# Designing a minibinder for a bacterial endonuclease domain-containing protein

Target, a bacterial endonuclease domain-containing protein: MDKITRDKARELRHHPTPQERKLWQYLRGRRLGGFRFRRQHPVGPYILDFYCCERRLAVELDSSQHSFPEHGERDSDRSQTLQAEGIRVLRFWNLDIDRRLQVVAEEIFRALEEV

Starting minibinder: QREEEREERREEREELEEELDREMRRYWAEIRKLHKKLKKLEESGNFDPEEYEYIERKIEEAREKLNQILTVYEAIEKIEEAEQ

Folding the sequences together gives this model.
């Protein structure tokens, strides 16, 4: 199974949240400024929610604005791995997707333009 | 419903999506240009509030168009799910 087929199979096995589906509508098809995004992109042992290879920009959605033990700590190993690959990461709360999606899209667009 | 009619409807939706994709890119290109104008205005030292407000209003108009397009994408997705 080649890399493209493995990547597609991984994407199909993932069950996107409603917020992931909402953001994907802005990102798919090069809709956001002509930049190509992929979903569920692997980097080492980690999986990125959305990734633009052209700009090395990852976008990740967090499920809670409340303090969760699993989400209240920064994963330093993950951050170091992504930094070593030169990958910038933008993080948004799911609430940001629900309430201010246009602002989120514009923040992503600005980051894509800041190469 | 005849298979030919179903396929024609699918092709029409694909054509609509392609047009919407082009409009999405056009409005993002417009926003890019307007942000550059706004940045130049802020850096110039000759701040003109009326020009600033005009540029901001144009950006908001483009945002409204992008939101309208998003709504159509969501409607297309719902129709396709219902046909499965």
């Amino acid at each position: 199974m080649d890399k493209i087929t493995r990547d597609k199979a991984r994407e199909l096995r993932h069950h996107p949240t409603p917020q992931e589906r909402k953001l994907w509508q802005y990102l798919r098809g090069r809709r956001l400024g002509g930049f190509r995004f992929r979903r569920q992109h692997p980097v080492g042992p980690y999986i990125l929610d959305f990734y633009c290879c052209e700009r090395r920009l990852a976008v990740e959605l967090d499920s809670s604005q409340h303090s969760f033990p699993e989400h209240g700590e920064r994963d330093s190993d993950r951050s170091q791995t992504l930094q070593a690959e030169g990958i910038r990461v933008l993080r948004f709360w799911n609430l940001d997707i629900d309430r201010r999606l246009q602002v989120v899209a514009e923040e992503i667009f600005r980051a894509l333009e800041e190469v | 419903q005849r298979e030919e009619e179903r396929e024609e409807r699918r092709e029409e939706r694909e054509e609509l999506e392609e047009e919407l994709d082009r409009e999405m890119r056009r409005y993002w290109a417009e926003i890019r240009k307007l942000h550059k104008k706004l940045k130049k205005l802020e850096e110039s030292g000759n701040f003109d509030p009326e020009e600033y407000e005009y540029i901001e209003r144009k950006i908001e108009e483009a945002r409204e168009k992008l939101n309208q397009i998003l709504t159509v994408y969501e409607a297309i997705e719902k129709i396709e799910e219902a046909e499965q």

All structures here are predicted, and the effect of each mutation is inferred from those predictions rather than measured.

## Trial 1: R to I at position 63

R63, in the binder's second helix, rests against target Q102 and E106 and forms a salt bridge with the latter. What follows from mutating it to I?

The mutation is expected to reduce affinity. I63 still touches Q102 but loses E106, and new contacts from binder I31 and H35 to target F109 do not compensate. A short, uncharged side chain probably cannot replace arginine's reach toward the glutamate.

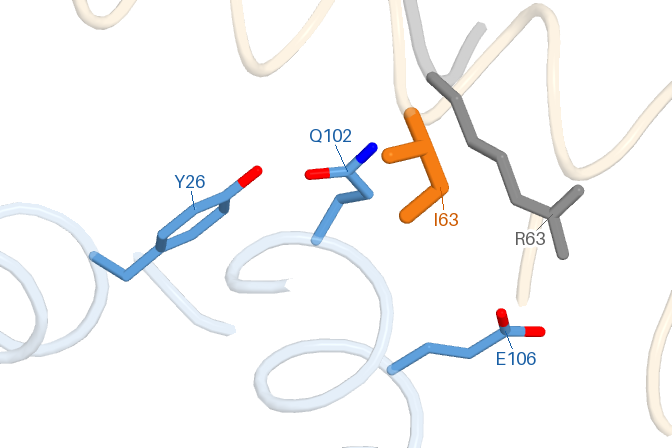
R to I at position 63 near target Y26, Q102 and E106, with the old side chain gray, the new one orange and target residues blue. Here and below, any dashes link polar atoms that lie close in one sampled model; the discussion ignores those that don't recur across predictions.

## Trial 2: R to K at position 32, E to K at position 77

First-helix R32 lies against target F109 and pairs with E113, while second-helix E77 hydrogen-bonds to target Q25. How does the binder fare with lysine at both positions?

It underperforms in silico, so the starting design remains the current lead. K32 keeps the packing and the salt bridge, whereas K77 loses the hydrogen bond and brings a positive charge near target R21. That repulsion is the likelier cause, though the mutations are not tested separately.

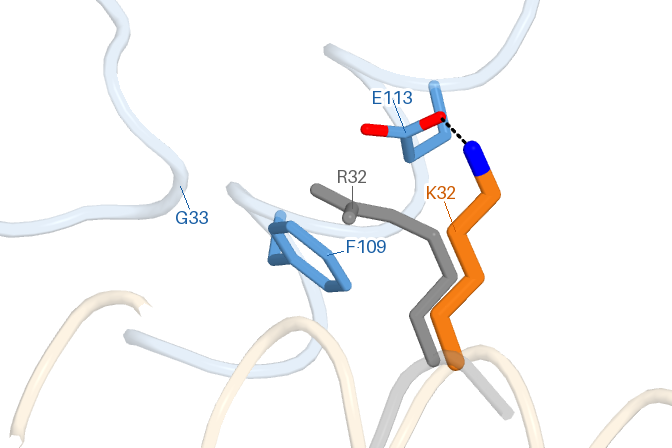
R to K at position 32, with target G33, F109 and E113.

## Trial 3: D to N at position 21, M to Y at position 24

In the first helix, D21 forms a salt bridge with target R31, and M24 nestles against target Y26 and R31. What happens when they become N and Y?

The pair is predicted to impair binding severely. The binder has no reliable placement, so its new contacts cannot be read. Removing the charge that faces R31 could be responsible, as could crowding by the tyrosine.

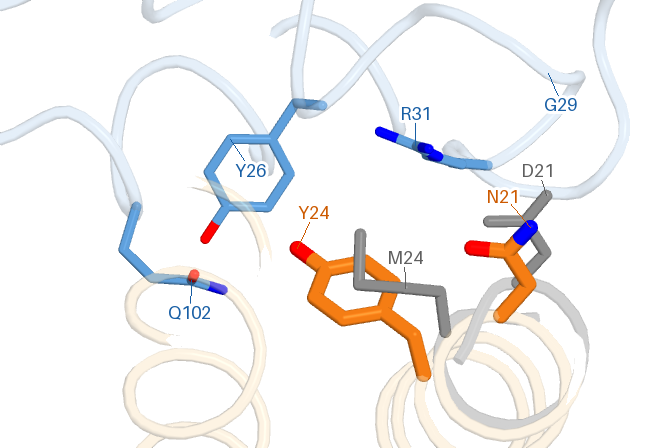
D to N at position 21 and M to Y at position 24, overlaid on the earlier design's pose, with target Y26, G29, R31 and Q102.

## Trial 4: E to M at position 74

E74, in the second helix, makes no consistent contact with the target. What does methionine do in its place?

It is predicted to stabilize the complex, and this variant becomes the current lead. M74 lies against target K22 and Q25, whose side-chain carbons plausibly suit a flexible, nonpolar neighbor. Elsewhere, binder E17 pairs with target R31, and binder L66 and L70 reach target Q102 and L101, respectively. Binder M24 slips away from R31.

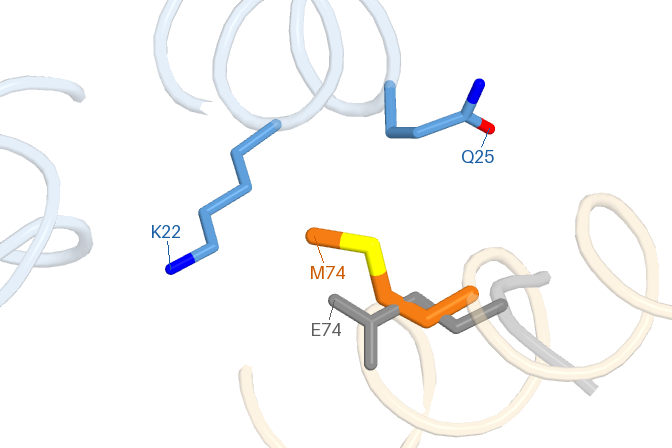
E to M at position 74, with target K22 and Q25.

## Trial 5: R to Y at position 32, N to D at position 67

Binder R32 contacts target F109 and E113, and second-helix N67 only grazes target Y26 and Q102. How do Y32 and D67 compare with the current lead?

Together they are expected to reduce affinity. Y32 keeps both neighbors but cannot form the salt bridge, D67 remains a marginal contact, and binder M24 returns to target R31. A poorly fitting ring or an unpaired negative charge at position 67 might be the cost, but the contacts do not settle it.

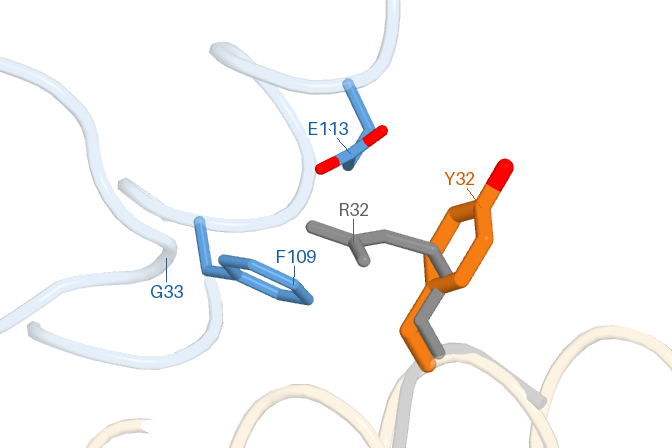
R to Y at position 32, with target G33, F109 and E113.

## Trial 6: Y to Q at position 73

Y73, in the second helix, leans on target Q25 and R31 and hydrogen-bonds to R31. What is the effect of glutamine here?

The mutation is predicted to destabilize the complex greatly, leaving the binder's position uncertain. Glutamine can form hydrogen bonds, but it is shorter and has no ring. Tyrosine's broad face and distant hydroxyl probably both help it hold the arginine.

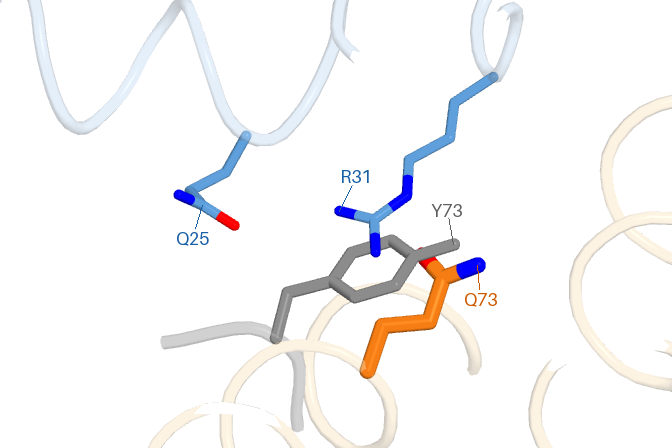
Y to Q at position 73, with target Q25 and R31.

## Trial 7: D to Y at position 21

Binder D21 sits against R31 in the target's loop and pairs with its charge. How does the design respond to tyrosine at this position?

Predicted affinity falls sharply, and no dependable pose emerges. This time the mutation stands alone, so position 21 is itself sensitive. Both N and Y remove the negative charge, which suggests that the salt bridge to R31 is an anchor, although the ring's bulk may also interfere.

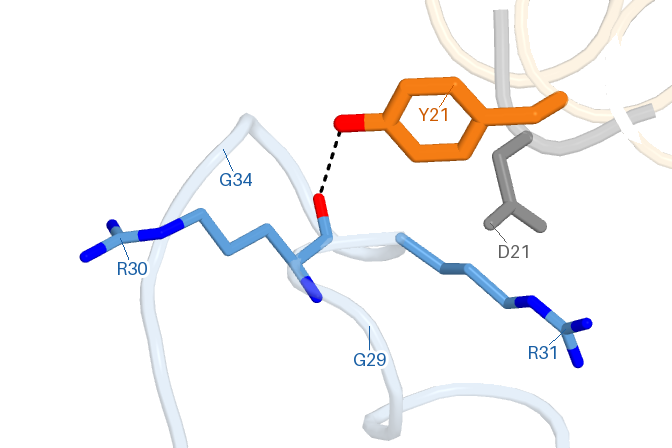
D to Y at position 21, with target G29, R30, R31 and G34.

## Trial 8: H to F at position 35

H35, in the binder's first helix, has no lasting target contact in the current lead. What comes of replacing it with phenylalanine?

The mutation is expected to enhance affinity and joins M74 in the current lead. The new ring settles against target E106, F109 and R110. Being less polar than histidine, it probably better suits the surface formed by F109 and the carbon stems of its charged neighbors. Binder M24 also regains target R31, while binder L66 leaves target Q102.

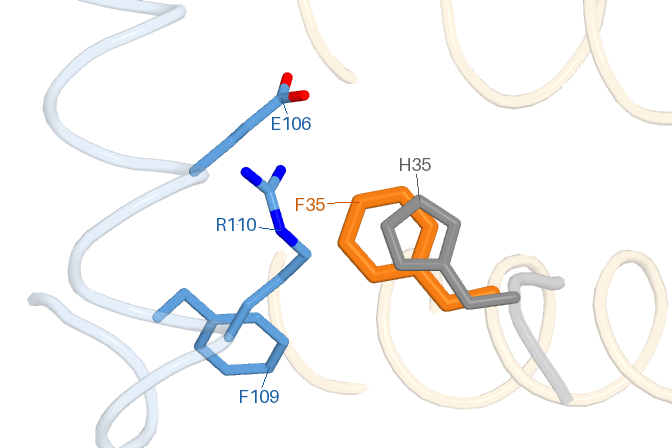
H to F at position 35, with target E106, F109 and R110.

## Trial 9: A to I at position 62, E to D at position 77

In the second helix, A62 makes no regular target contact, and E77 now forms a salt bridge with target R21. What do I62 and D77 do together?

They outperform the current lead in silico, and both are carried forward. D77 keeps the salt bridge and also fits against target Q25, while I62 stays out of contact. The shorter acid may sit more snugly, or isoleucine may support the binder's own fold, so neither can take sole credit.

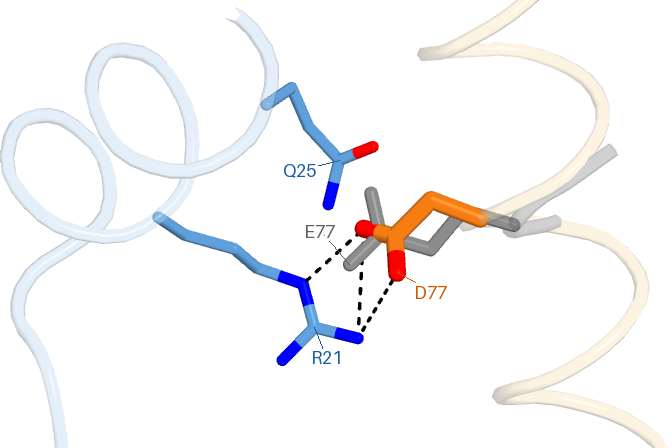
E to D at position 77, with target R21 and Q25.

## Trial 10: F to W at position 35

Binder F35 covers target E106, F109 and R110. How does the larger ring system of tryptophan compare?

Predicted affinity is essentially unchanged, and phenylalanine stays. W35 touches the same residues, while binder W28 and R32 lose their contacts with target G33. The site seems to accept either aromatic side chain without rewarding extra size.

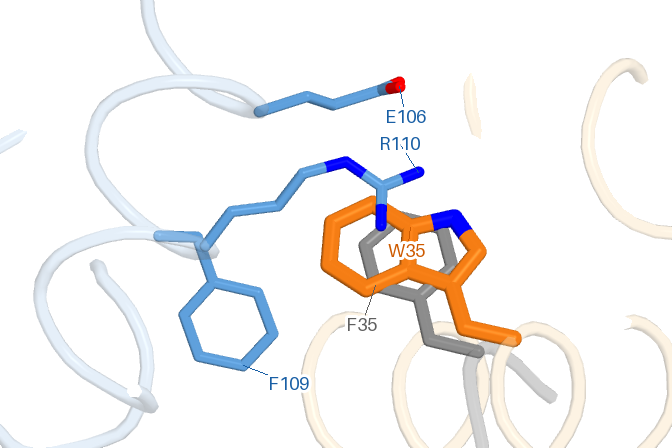
F to W at position 35, with target E106, F109 and R110.

## Trial 11: R to K at position 32, R to Y at position 63

Besides contacting target F109 and E113, binder R32 now hydrogen-bonds to the backbone of target G33. Binder R63 touches target Q102 and pairs with E106. What results from K32 and Y63?

The combination is predicted to impair binding. K32 loses the backbone bond but keeps its salt bridge. Y63 contacts Q102 and E106, trading the salt bridge for a hydrogen bond. Together with trial 1, this suggests that E106 favors a positive partner, though K32 may contribute to the loss.

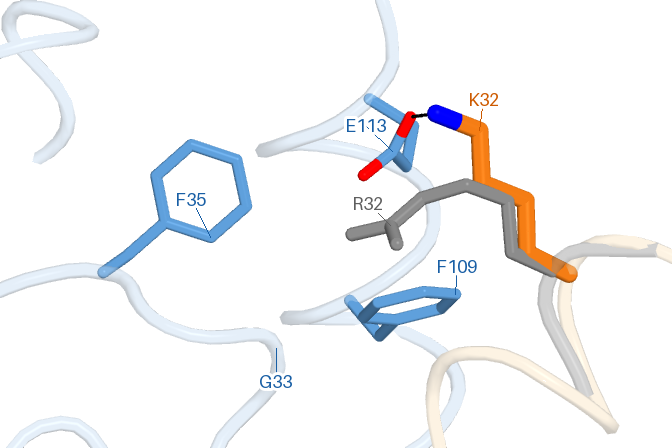
R to K at position 32, with target G33, F35, F109 and E113.

## Trial 12: Y to R at position 73, M to L at position 74

Binder Y73 presses against target R31 and hydrogen-bonds to it, and binder M74 spans target K22 and Q25. How do arginine and leucine perform in their places?

The variant underperforms in silico by a wide margin. R73 still touches R31 but sets like charges together, and L74 reaches only K22. Binder E17 loses its salt bridge to R31 and binder D77 leaves Q25, though binder R63 moves closer against target E106. Given trial 6, losing the tyrosine is probably the main cost, but leucine may add to it.

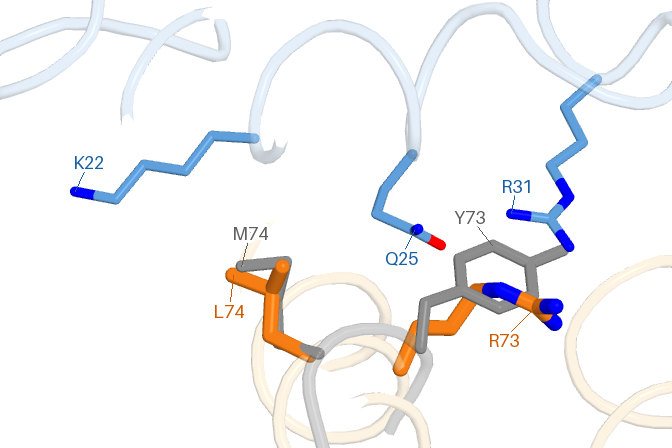
Y to R at position 73 and M to L at position 74, with target K22, Q25 and R31.

## Trial 13: R to L at position 32

Binder R32 has a backbone hydrogen bond to target G33, packing against F109 and E113, and a salt bridge with E113. What happens with leucine alone?

The complex is predicted to be about as stable as before, and the current lead keeps arginine. L32 gives up the polar interactions but still lies against F109 and E113. Nonpolar contact appears sufficient here, so the missing salt bridge is unlikely to explain trial 5 by itself.

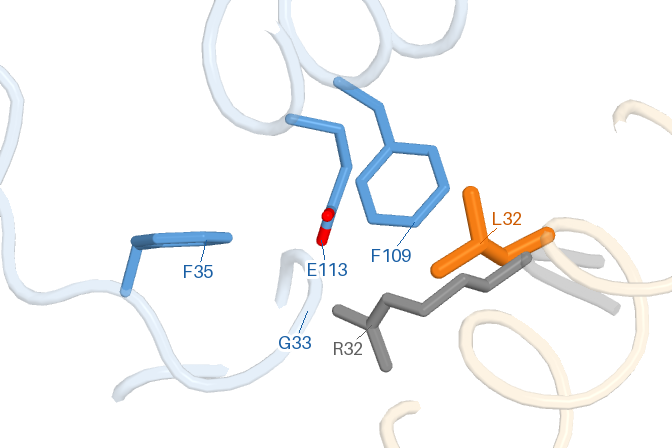
R to L at position 32, with target G33, F35, F109 and E113.

## Trial 14: N to H at position 67

Binder N67 just brushes target Q102. What does histidine change?

Expected affinity holds about level, and the mutation is not kept. H67 makes no persistent target contact, and binder W28 loses touch with target G33. Neither N nor H seems to contribute much to the interface.

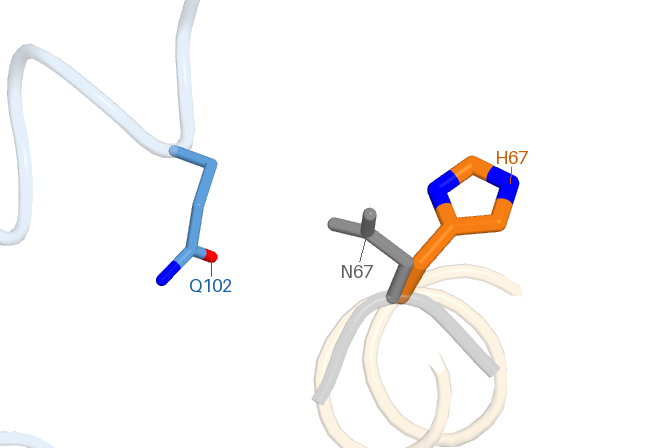
N to H at position 67, with target Q102.

## Trial 15: I to S at position 31

I31, in the binder's first helix, makes only glancing contact with target F109. How does the design fare with serine?

The mutation is predicted to destabilize the complex. S31 has no stable target contact, and binder R32 loses its hydrogen bond to target G33. These small changes hardly explain the result, since trial 13 gives up that bond without penalty. Isoleucine may instead support the helix or its nonpolar neighbors in a way that small, polar serine cannot.

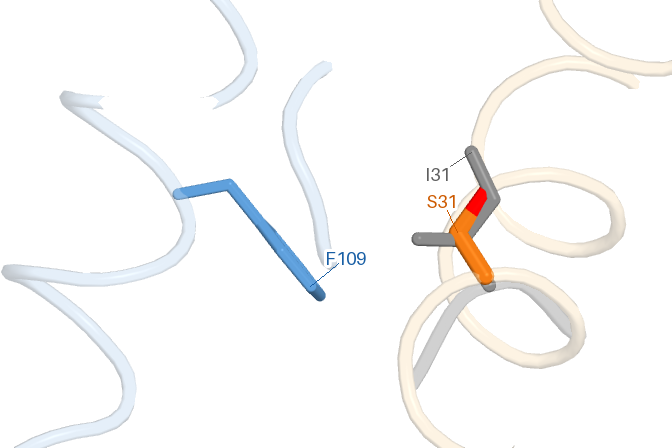
I to S at position 31, with target F109.

## Trial 16: Y to K at position 73

Binder Y73 offers target R31 both packing and a hydrogen bond. What is the effect of lysine, with M74 left in place?

A large drop in affinity is expected. K73 touches R31 but puts a positive charge beside it. Binder R25 also loses target G29 and R30, and binder D77 loses its salt bridge to target R21. Because neutral glutamine is also costly, the loss of tyrosine itself is the likely common cause, with repulsion a possible added burden.

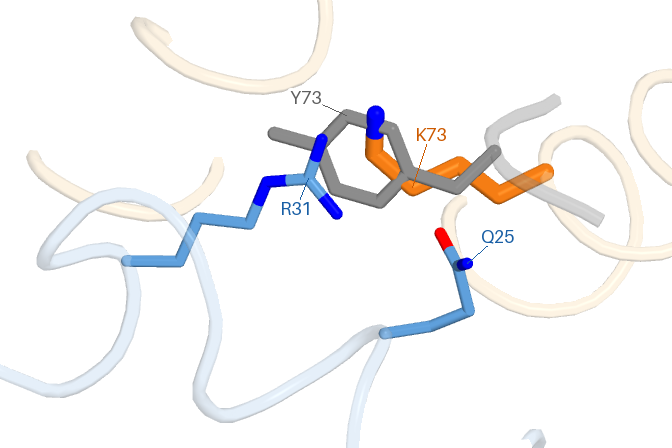
Y to K at position 73, with target Q25 and R31.

## Trial 17: R to Y at position 25

R25, in the binder's first helix, hydrogen-bonds to the backbone of target G29 and lies along R30 and G34. What follows from mutating it to tyrosine?

The variant roughly matches the current lead in silico and is not adopted. Y25 retains only the contact with G34. Either the other interactions add little, or the ring's packing makes up for them.

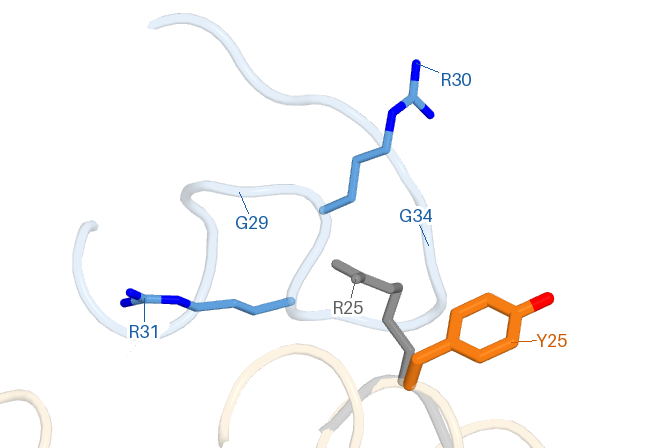
R to Y at position 25, with target G29, R30, R31 and G34.

## The final design

The best design is the one from trial 9, carrying H to F at position 35, A to I at position 62, E to M at position 74 and E to D at position 77. It is predicted to bind far better than the starting design, with a confidently modelled interface.

Final sequence: QREEEREERREEREELEEELDREMRRYWAEIRKLFKKLKKLEESGNFDPEEYEYIERKIEEIREKLNQILTVYMAIDKIEEAEQ

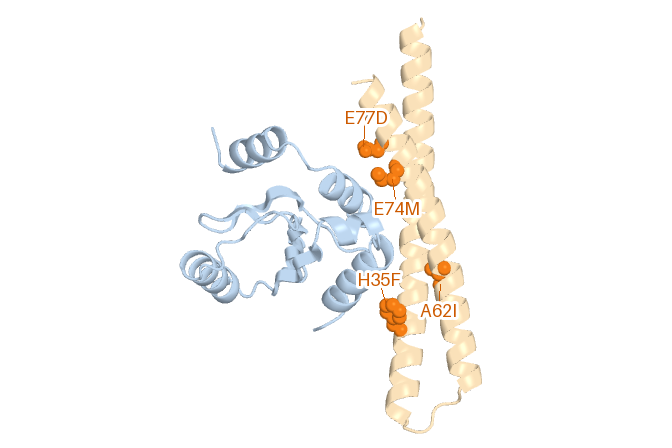
The whole final complex, with the target pale blue, the binder pale orange and the side chains that differ from the start shown as orange spheres.

## What this target wants from a binder

The predictions favor, above all, an acid at binder position 21 and tyrosine at position 73, both engaging target R31. Binder E17 adds a salt bridge to the same arginine. Every variant that replaces D21 or Y73 carries a large predicted penalty.

They also favor nonpolar coverage of the target's helices: F or W at binder position 35 against E106, F109 and R110, and methionine at position 74 against K22 and Q25. Binder W28 and L70, never mutated here, cover target Y26 and nearby residues. Isoleucine is preferred to serine at binder position 31, despite its faint contact.

Complementary charges appear useful too, with arginine at binder position 63 facing target E106 and an acid at position 77 facing target R21, which binder E81 also reaches. There is more freedom at binder positions 25, 32 and 67, which tolerate Y, L and H, respectively.

The changes to avoid, according to the predictions, are removing the partners of target R31, placing positive charges beside target R31 or R21, and taking away the charge at binder position 63.